The target was a DUF1851 domain-containing protein from Avibacterium.

Target sequence: MNYTKKLLEISKPISNKPDISLNIPQKIKMLFNEFNSYQSFEGALRICCWKEIGFRNILGWDDFMRRNIDKDTFFFADNIIGDGFCLKNDLFFKYDFETGNFEFMGEDLEQFAKTLLLDYNYFTAYSLAKEWQIKNGVITSKEILLPKIPFILGGEYKHENLVKKTMKYGLEKKIEIKKTLENIPDGEKIIFEN

Starting nanobody (VHH), numbered sequentially rather than by an antibody scheme: QLQLVESGGGLVQAGGSLRLSCTASGFTMVAGWFRQGPGKEREFVASILWDGSFTYYADSVKGRFTISRDNAKNTLYLQMNSLKSEDTAVYYCAAARSPGEFSGNRFPYWGKGTRVTVSS

Modelled complex:
Amino acid sequence: MNYTKKLLEISKPISNKPDISLNIPQKIKMLFNEFNSYQSFEGALRICCWKEIGFRNILGWDDFMRRNIDKDTFFFADNIIGDGFCLKNDLFFKYDFETGNFEFMGEDLEQFAKTLLLDYNYFTAYSLAKEWQIKNGVITSKEILLPKIPFILGGEYKHENLVKKTMKYGLEKKIEIKKTLENIPDGEKIIFEN
Amino acid sequence: QLQLVESGGGLVQAGGSLRLSCTASGFTMVAGWFRQGPGKEREFVASILWDGSFTYYADSVKGRFTISRDNAKNTLYLQMNSLKSEDTAVYYCAAARSPGEFSGNRFPYWGKGTRVTVSS
Repeated sequence: MNYTKKLLEISKPISNKPDISLNIPQKIKMLFNEFNSYQSFEGALRICCWKEIGFRNILGWDDFMRRNIDKDTFFFADNIIGDGFCLKNDLFFKYDFETGNFEFMGEDLEQFAKTLLLDYNYFTAYSLAKEWQIKNGVITSKEILLPKIPFILGGEYKHENLVKKTMKYGLEKKIEIKKTLENIPDGEKIIFEN
Repeated sequence: QLQLVESGGGLVQAGGSLRLSCTASGFTMVAGWFRQGPGKEREFVASILWDGSFTYYADSVKGRFTISRDNAKNTLYLQMNSLKSEDTAVYYCAAARSPGEFSGNRFPYWGKGTRVTVSS
């Protein structure tokens, strides 16, 4: 439990005590023993079990998410550039809303925390988030930094390519791209012969 | 492995127009143009999704450049109008066949580039 405790130790609570009526998956329950939301890495990582603080259907909210994301996926955190962290099939993943890809992060909370902390700049976008907020001001946990040019379309991981948006708006834009990608003809091969 | 071949570069006077083409050896989920001016880092110019549903432009070219594609020919185009001396660069075509081919934010496939020189 060393990495899980370290993650909580560097985190700052955002809101009041958790609502004990929420059905929190057992594997992440200890994140929410004292508070329903946290931030760490200067706001680059947001851990939230209360929907009024966090966007990400962290604990039973987001009609938008239910319409657009597999219902077997439970989001409990996000980073400032709009990636989600979730449980799916009792395993931990980072979810990319632009592509729909799940990146495996561990089988339990300790492995998740270890994976995240050992490569925190990648998983939280810490350096990018810090540079942007120094130049443009601190954003809230209800907002994300949306690329002006989507990352999968060649947009760079640079603060100049980022704009503050509400989380809802920013994720709708990412999902529009994902829906187009889902319609790519499978296995298509074009032969250039006469 | 996807091959990309650019063409259409050349010398053009300021205010003129030029059309670049990029022929791919197969399907591209996303394709785009980048450029590298003398002594500068390579920069994004424009990109387009496979079905044309989304196009994006760098601020420096918006309104002057138009990206398009012809999927029947596996060809990507960049129409460049109102050219400026600042547009002088080697222009590169880049593409990916699927989301899984990206390493971070970098395109997996690149052409050799075509040179555009805008004289004043």

All structures and effects on binding described here were computed, and should be read as plausible predictions rather than measurements.

## Trial 1: Y56→F

The binder substitution Y56→F ranked lower than the starting design, which remained the parent sequence. Y56 had rested against target I149, P150 and L153, whereas the variant could not be placed reliably on the target. Phenylalanine lacks only the hydroxyl of tyrosine, so that group may have mattered, although the packing contacts did not show why.

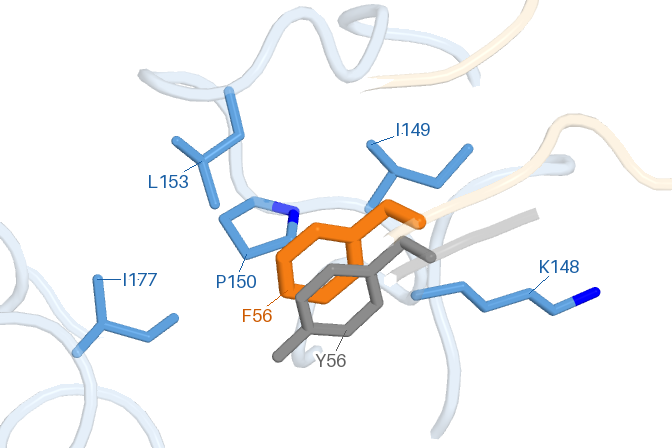
Y56→F, with the old side chain in gray, the new one in orange, and target residues including I149, P150 and L153 in blue. Each close-up shows one of several predicted models, with close polar atoms joined by dashes; the description keeps to bonds found in a majority of the models.

## Trial 2: S47→W

S47→W was predicted to destabilize the complex and was not kept. The binder's serine had touched target L153 and formed a hydrogen bond to its backbone. With tryptophan, no dependable binding mode emerged. A large indole probably could not reproduce the bond made by a short hydroxyl side chain so close to the target loop.

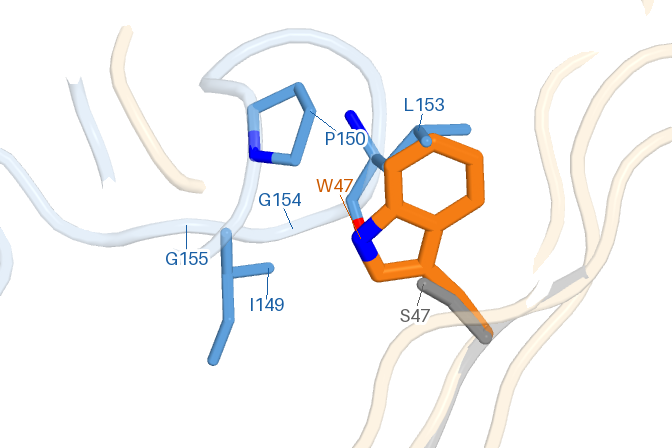
S47→W, with the variant laid onto the parent pose, beside target P150, L153 and G154.

## Trial 3: P99→Y

The P99→Y variant was predicted to bind more weakly, leaving the parent sequence unchanged. Binder P99 had lain against target T99 and I152, and the placement of the variant was uncertain. Proline is compact and restricts the backbone, so tyrosine may have crowded the site or loosened the binder loop.

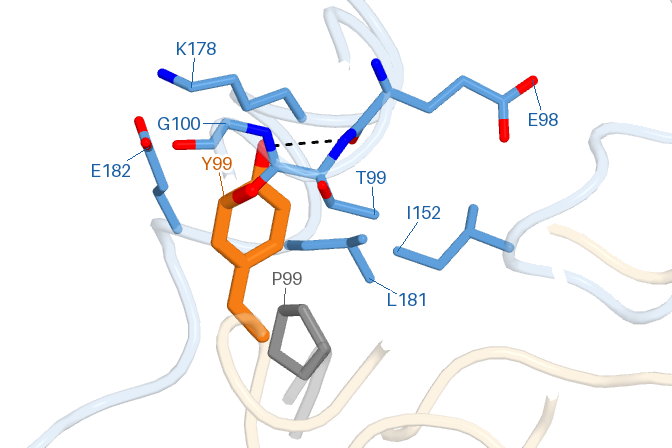
P99→Y near target T99, I152 and L181.

## Trial 4: N105→R

N105→R ranked higher and became part of the parent sequence. Asparagine had contacted only Y157 of the target. The longer arginine packed against both F151 and Y157 and formed a salt bridge with target D83, which may have outweighed the like charge of target K94 nearby.

The binder also shifted. Its F54 gained contacts with target I149, L153 and F192, while its F27, F44 and L49 parted from target P185, I149 and T180, respectively. The benefit may therefore have extended beyond the arginine's own contacts.

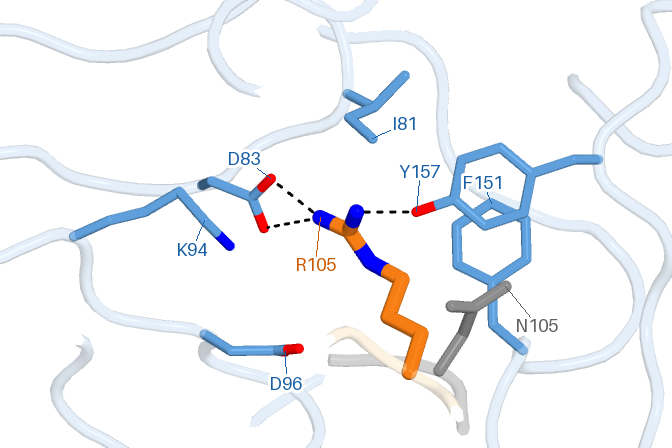
N105→R, with the old binder laid onto the new pose, among target D83, K94, F151 and Y157.

## Trial 5: A96→I

A96→I was predicted to stabilize the complex and was carried forward. Alanine had made no consistent contact, but isoleucine reached target I152, plausibly covering more of that nonpolar side chain. The pose moved again: binder M29 met target I152, binder F27 met target E188, and binder E41 formed a salt bridge with target K158. Binder F54 gave up the contacts it had just acquired.

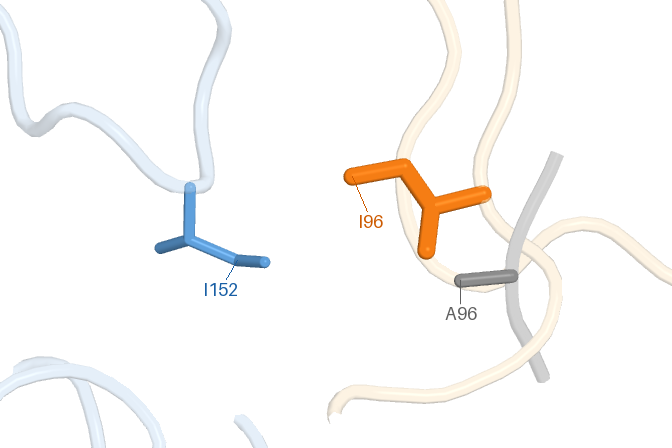
A96→I beside target I152.

## Trial 6: S98→R

With S98→R, the ranking was essentially unchanged, and the parent sequence was retained. Serine had no persistent partner on the target, whereas arginine lay against target I190. Elsewhere, the salt bridge from binder E41 to target K158 disappeared. The changes may have offset each other, or neither may have contributed much.

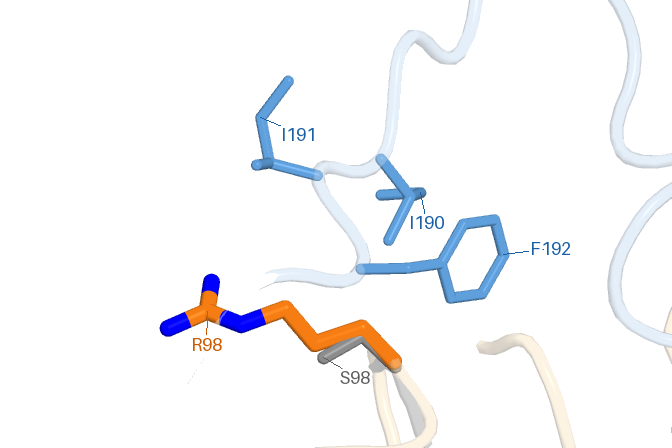
S98→R near target I190, I191 and F192.

## Trial 7: F102→I

Weaker binding was predicted for F102→I, and it was dropped. The binder's phenylalanine had packed against target F151 and I152; isoleucine kept I152 but exchanged F151 for T99. Binder W50 gained a contact with target T180, while binder M29, E41 and F54 lost theirs with target I152, K158 and T180, respectively. Hydrophobicity alone seemed insufficient here, perhaps because an aromatic ring suited target F151 better than a shorter, branched chain.

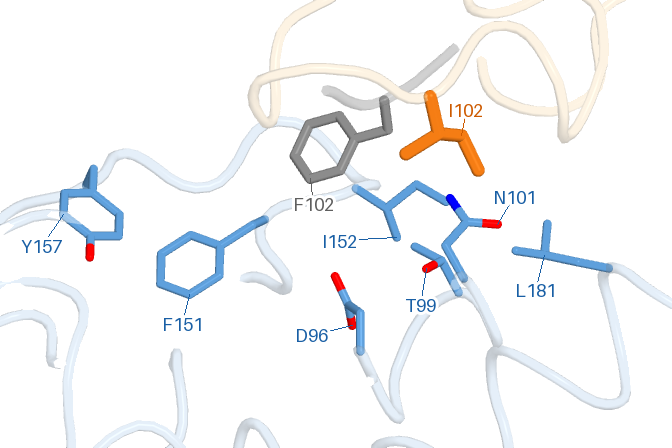
F102→I among target T99, F151 and I152.

## Trial 8: S47→F

S47→F ranked far lower than the parent sequence and was discarded. Serine had still been hydrogen-bonded to the backbone of target L153, a bond that a phenylalanine side chain cannot make, and the variant had no well-defined position on the target. Together with the tryptophan result, this suggested that the site left little room for an aromatic ring.

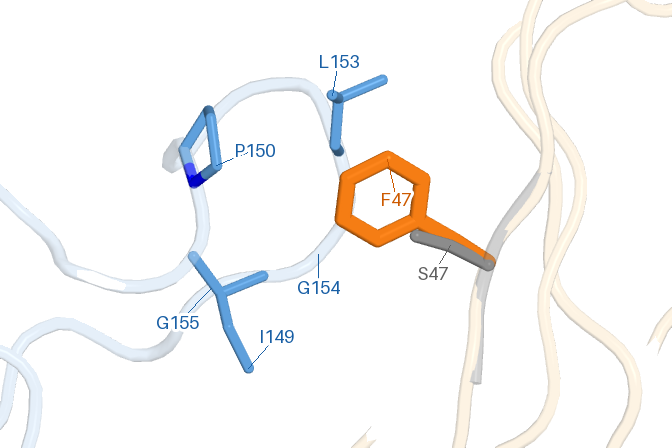
S47→F, with the variant laid onto the parent pose, beside target P150, L153 and G154.

## Trial 9: F107→N

F107→N was predicted to destabilize the complex severely, so phenylalanine stayed. Its ring had covered I152, L153 and G154 in the target loop. The variant's pose was too uncertain for contacts to be assigned. A small, polar amide was presumably a poor replacement for a broad nonpolar surface over this hydrophobic stretch.

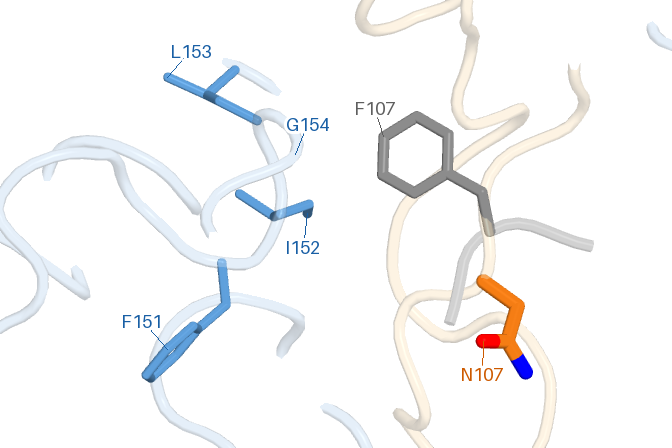
F107→N beside target I152, L153 and G154.

## Trial 10: W50→V

The W50→V variant was predicted to bind more tightly and became the parent sequence. Tryptophan had spanned target N183, I184 and P185, whereas valine touched only I184. Elsewhere, binder F44 and F102 gained backbone hydrogen bonds to target E156 and N101, respectively, and binder P99 met target T99. Contacts of binder F27 with target I184 and binder M29 with target I152 were lost, as was the binder's E41 salt bridge. Removing the indole may have let other parts of the interface settle more favorably.

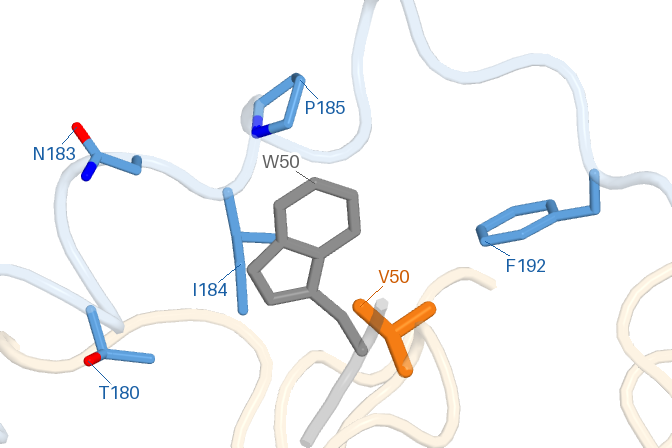
W50→V near target N183, I184 and P185.

## Trial 11: Y56→D

Y56→D ranked lower and was not adopted. Of the tyrosine's target partners, I149, P150 and L153, aspartate retained only I149, and binder F54 also lost touch with target T180. A short, charged side chain probably matched this nonpolar patch poorly. Since phenylalanine had also ranked lower, both the ring and the hydroxyl of tyrosine may have contributed.

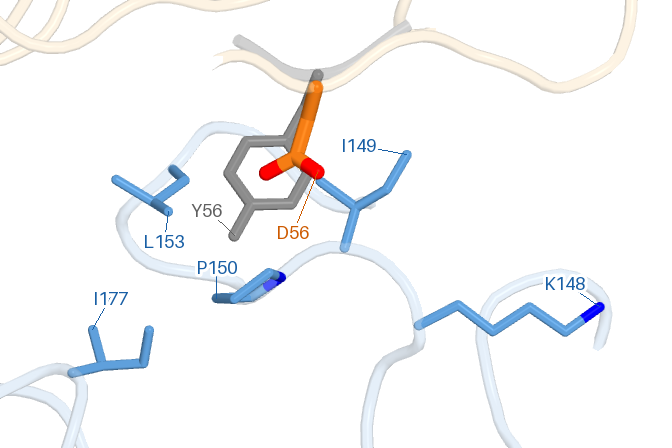
Y56→D beside target I149, P150 and L153.

## Trial 12: F27→Y

F27→Y ranked about level with the parent sequence and was not carried forward. Both rings lay against target D186 and G187, and tyrosine added a hydrogen bond to the backbone of target P185, while binder I96 lost contact with target I152. The added bond brought no evident benefit, possibly because it merely replaced bonds to water.

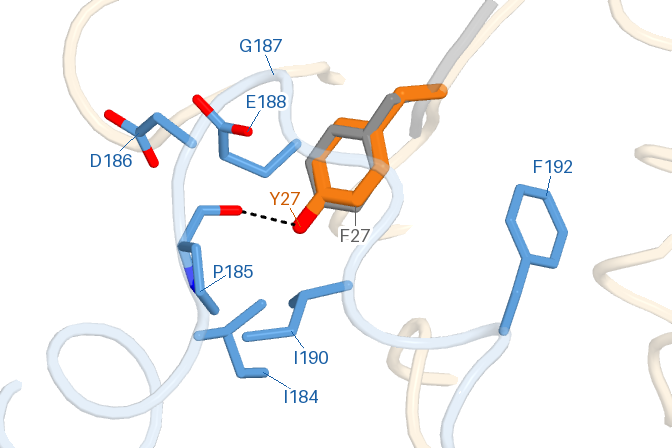
F27→Y near target P185, D186 and G187.

## Trial 13: F54→L

Tighter binding was predicted for F54→L, which entered the parent sequence. Leucine preserved the phenylalanine's contact with T180 on a target helix and also reached target L153, although binder I96 no longer touched target I152. The branched aliphatic chain may have fitted between helix and loop better than a flat ring.

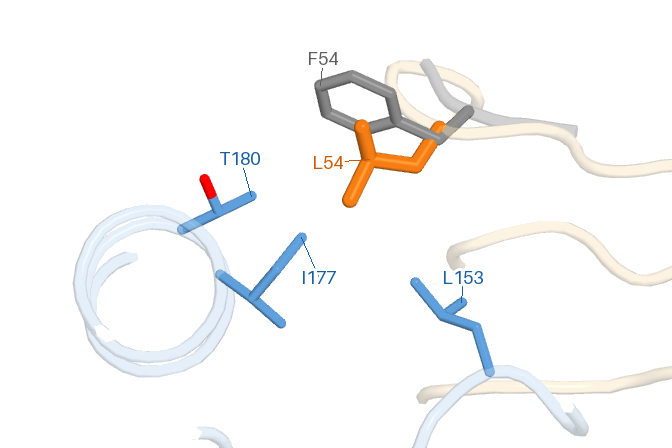
F54→L among target L153, I177 and T180.

## Trial 14: V50→Y

V50→Y made no appreciable difference to the ranking, and valine was kept. Tyrosine, like valine, contacted only target I184. Its tolerance suggested that the earlier gain at binder position 50 had come from removing tryptophan in particular, rather than from a strict need for a small residue.

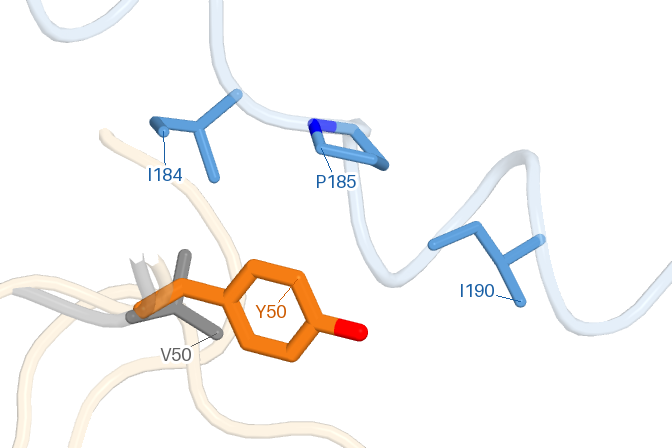
V50→Y near target I184, P185 and I190.

## Trial 15: L54→D

The L54→D variant was predicted to bind far more weakly and was rejected. Leucine had bridged target L153 and T180, but aspartate only grazed T180. New contacts of binder F27 with target I190 and binder I96 with target I152 did not compensate. The likely costs were lost hydrophobic packing and a carboxylate placed in largely nonpolar surroundings.

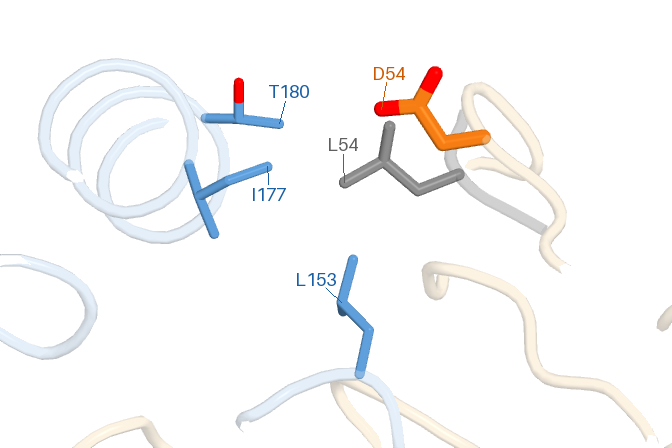
L54→D among target L153, I177 and T180.

## Final design

The best design carried W50→V, F54→L, A96→I and N105→R. It ranked far higher than the starting design, and its interface was predicted with confidence.

Final sequence: QLQLVESGGGLVQAGGSLRLSCTASGFTMVAGWFRQGPGKEREFVASILVDGSLTYYADSVKGRFTISRDNAKNTLYLQMNSLKSEDTAVYYCAAIRSPGEFSGRRFPYWGKGTRVTVSS

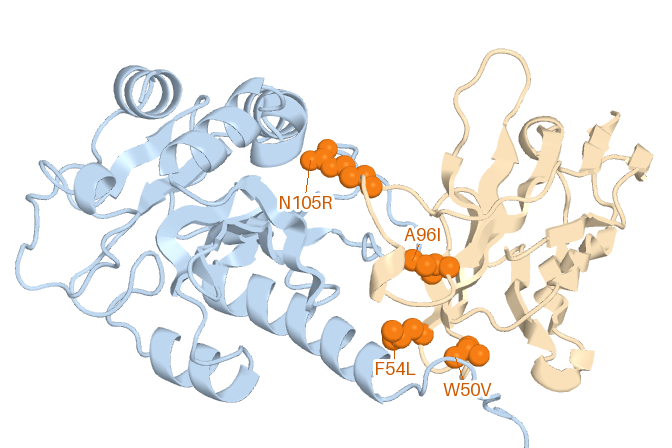
The whole final complex, with the target in pale blue, the binder in pale orange, and side chains that differ from the start as orange spheres.

## What the predictions favored

The predictions favored a binder that enclosed the target's hydrophobic loop from I149 to G154. The binder's aromatic Y56, F102 and F107 packed against this loop, its small S47 hydrogen-bonded to the backbone of target L153, and each outranked every replacement tried. At binder position 54, leucine was preferred for spanning target L153 and T180.

Arginine was favored over asparagine at binder position 105, and isoleucine over alanine at 96, although not all their initial contacts lasted. In the final complex, R105 lay against target Y122 and Y157 and hydrogen-bonded to the Y122 backbone, without its salt bridge, and I96 had no steady target contact. Binder position 50 accepted valine or tyrosine against target I184, while the changes tried at 27 and 98 were neutral despite adding contacts.

On the binder, the predictions argued against bulky rings at 47 and 99, tryptophan at 50, loss of the hydroxyl at 56 or the ring at 102, and short polar or charged side chains at 54, 56 and 107, where the target presented a largely nonpolar surface.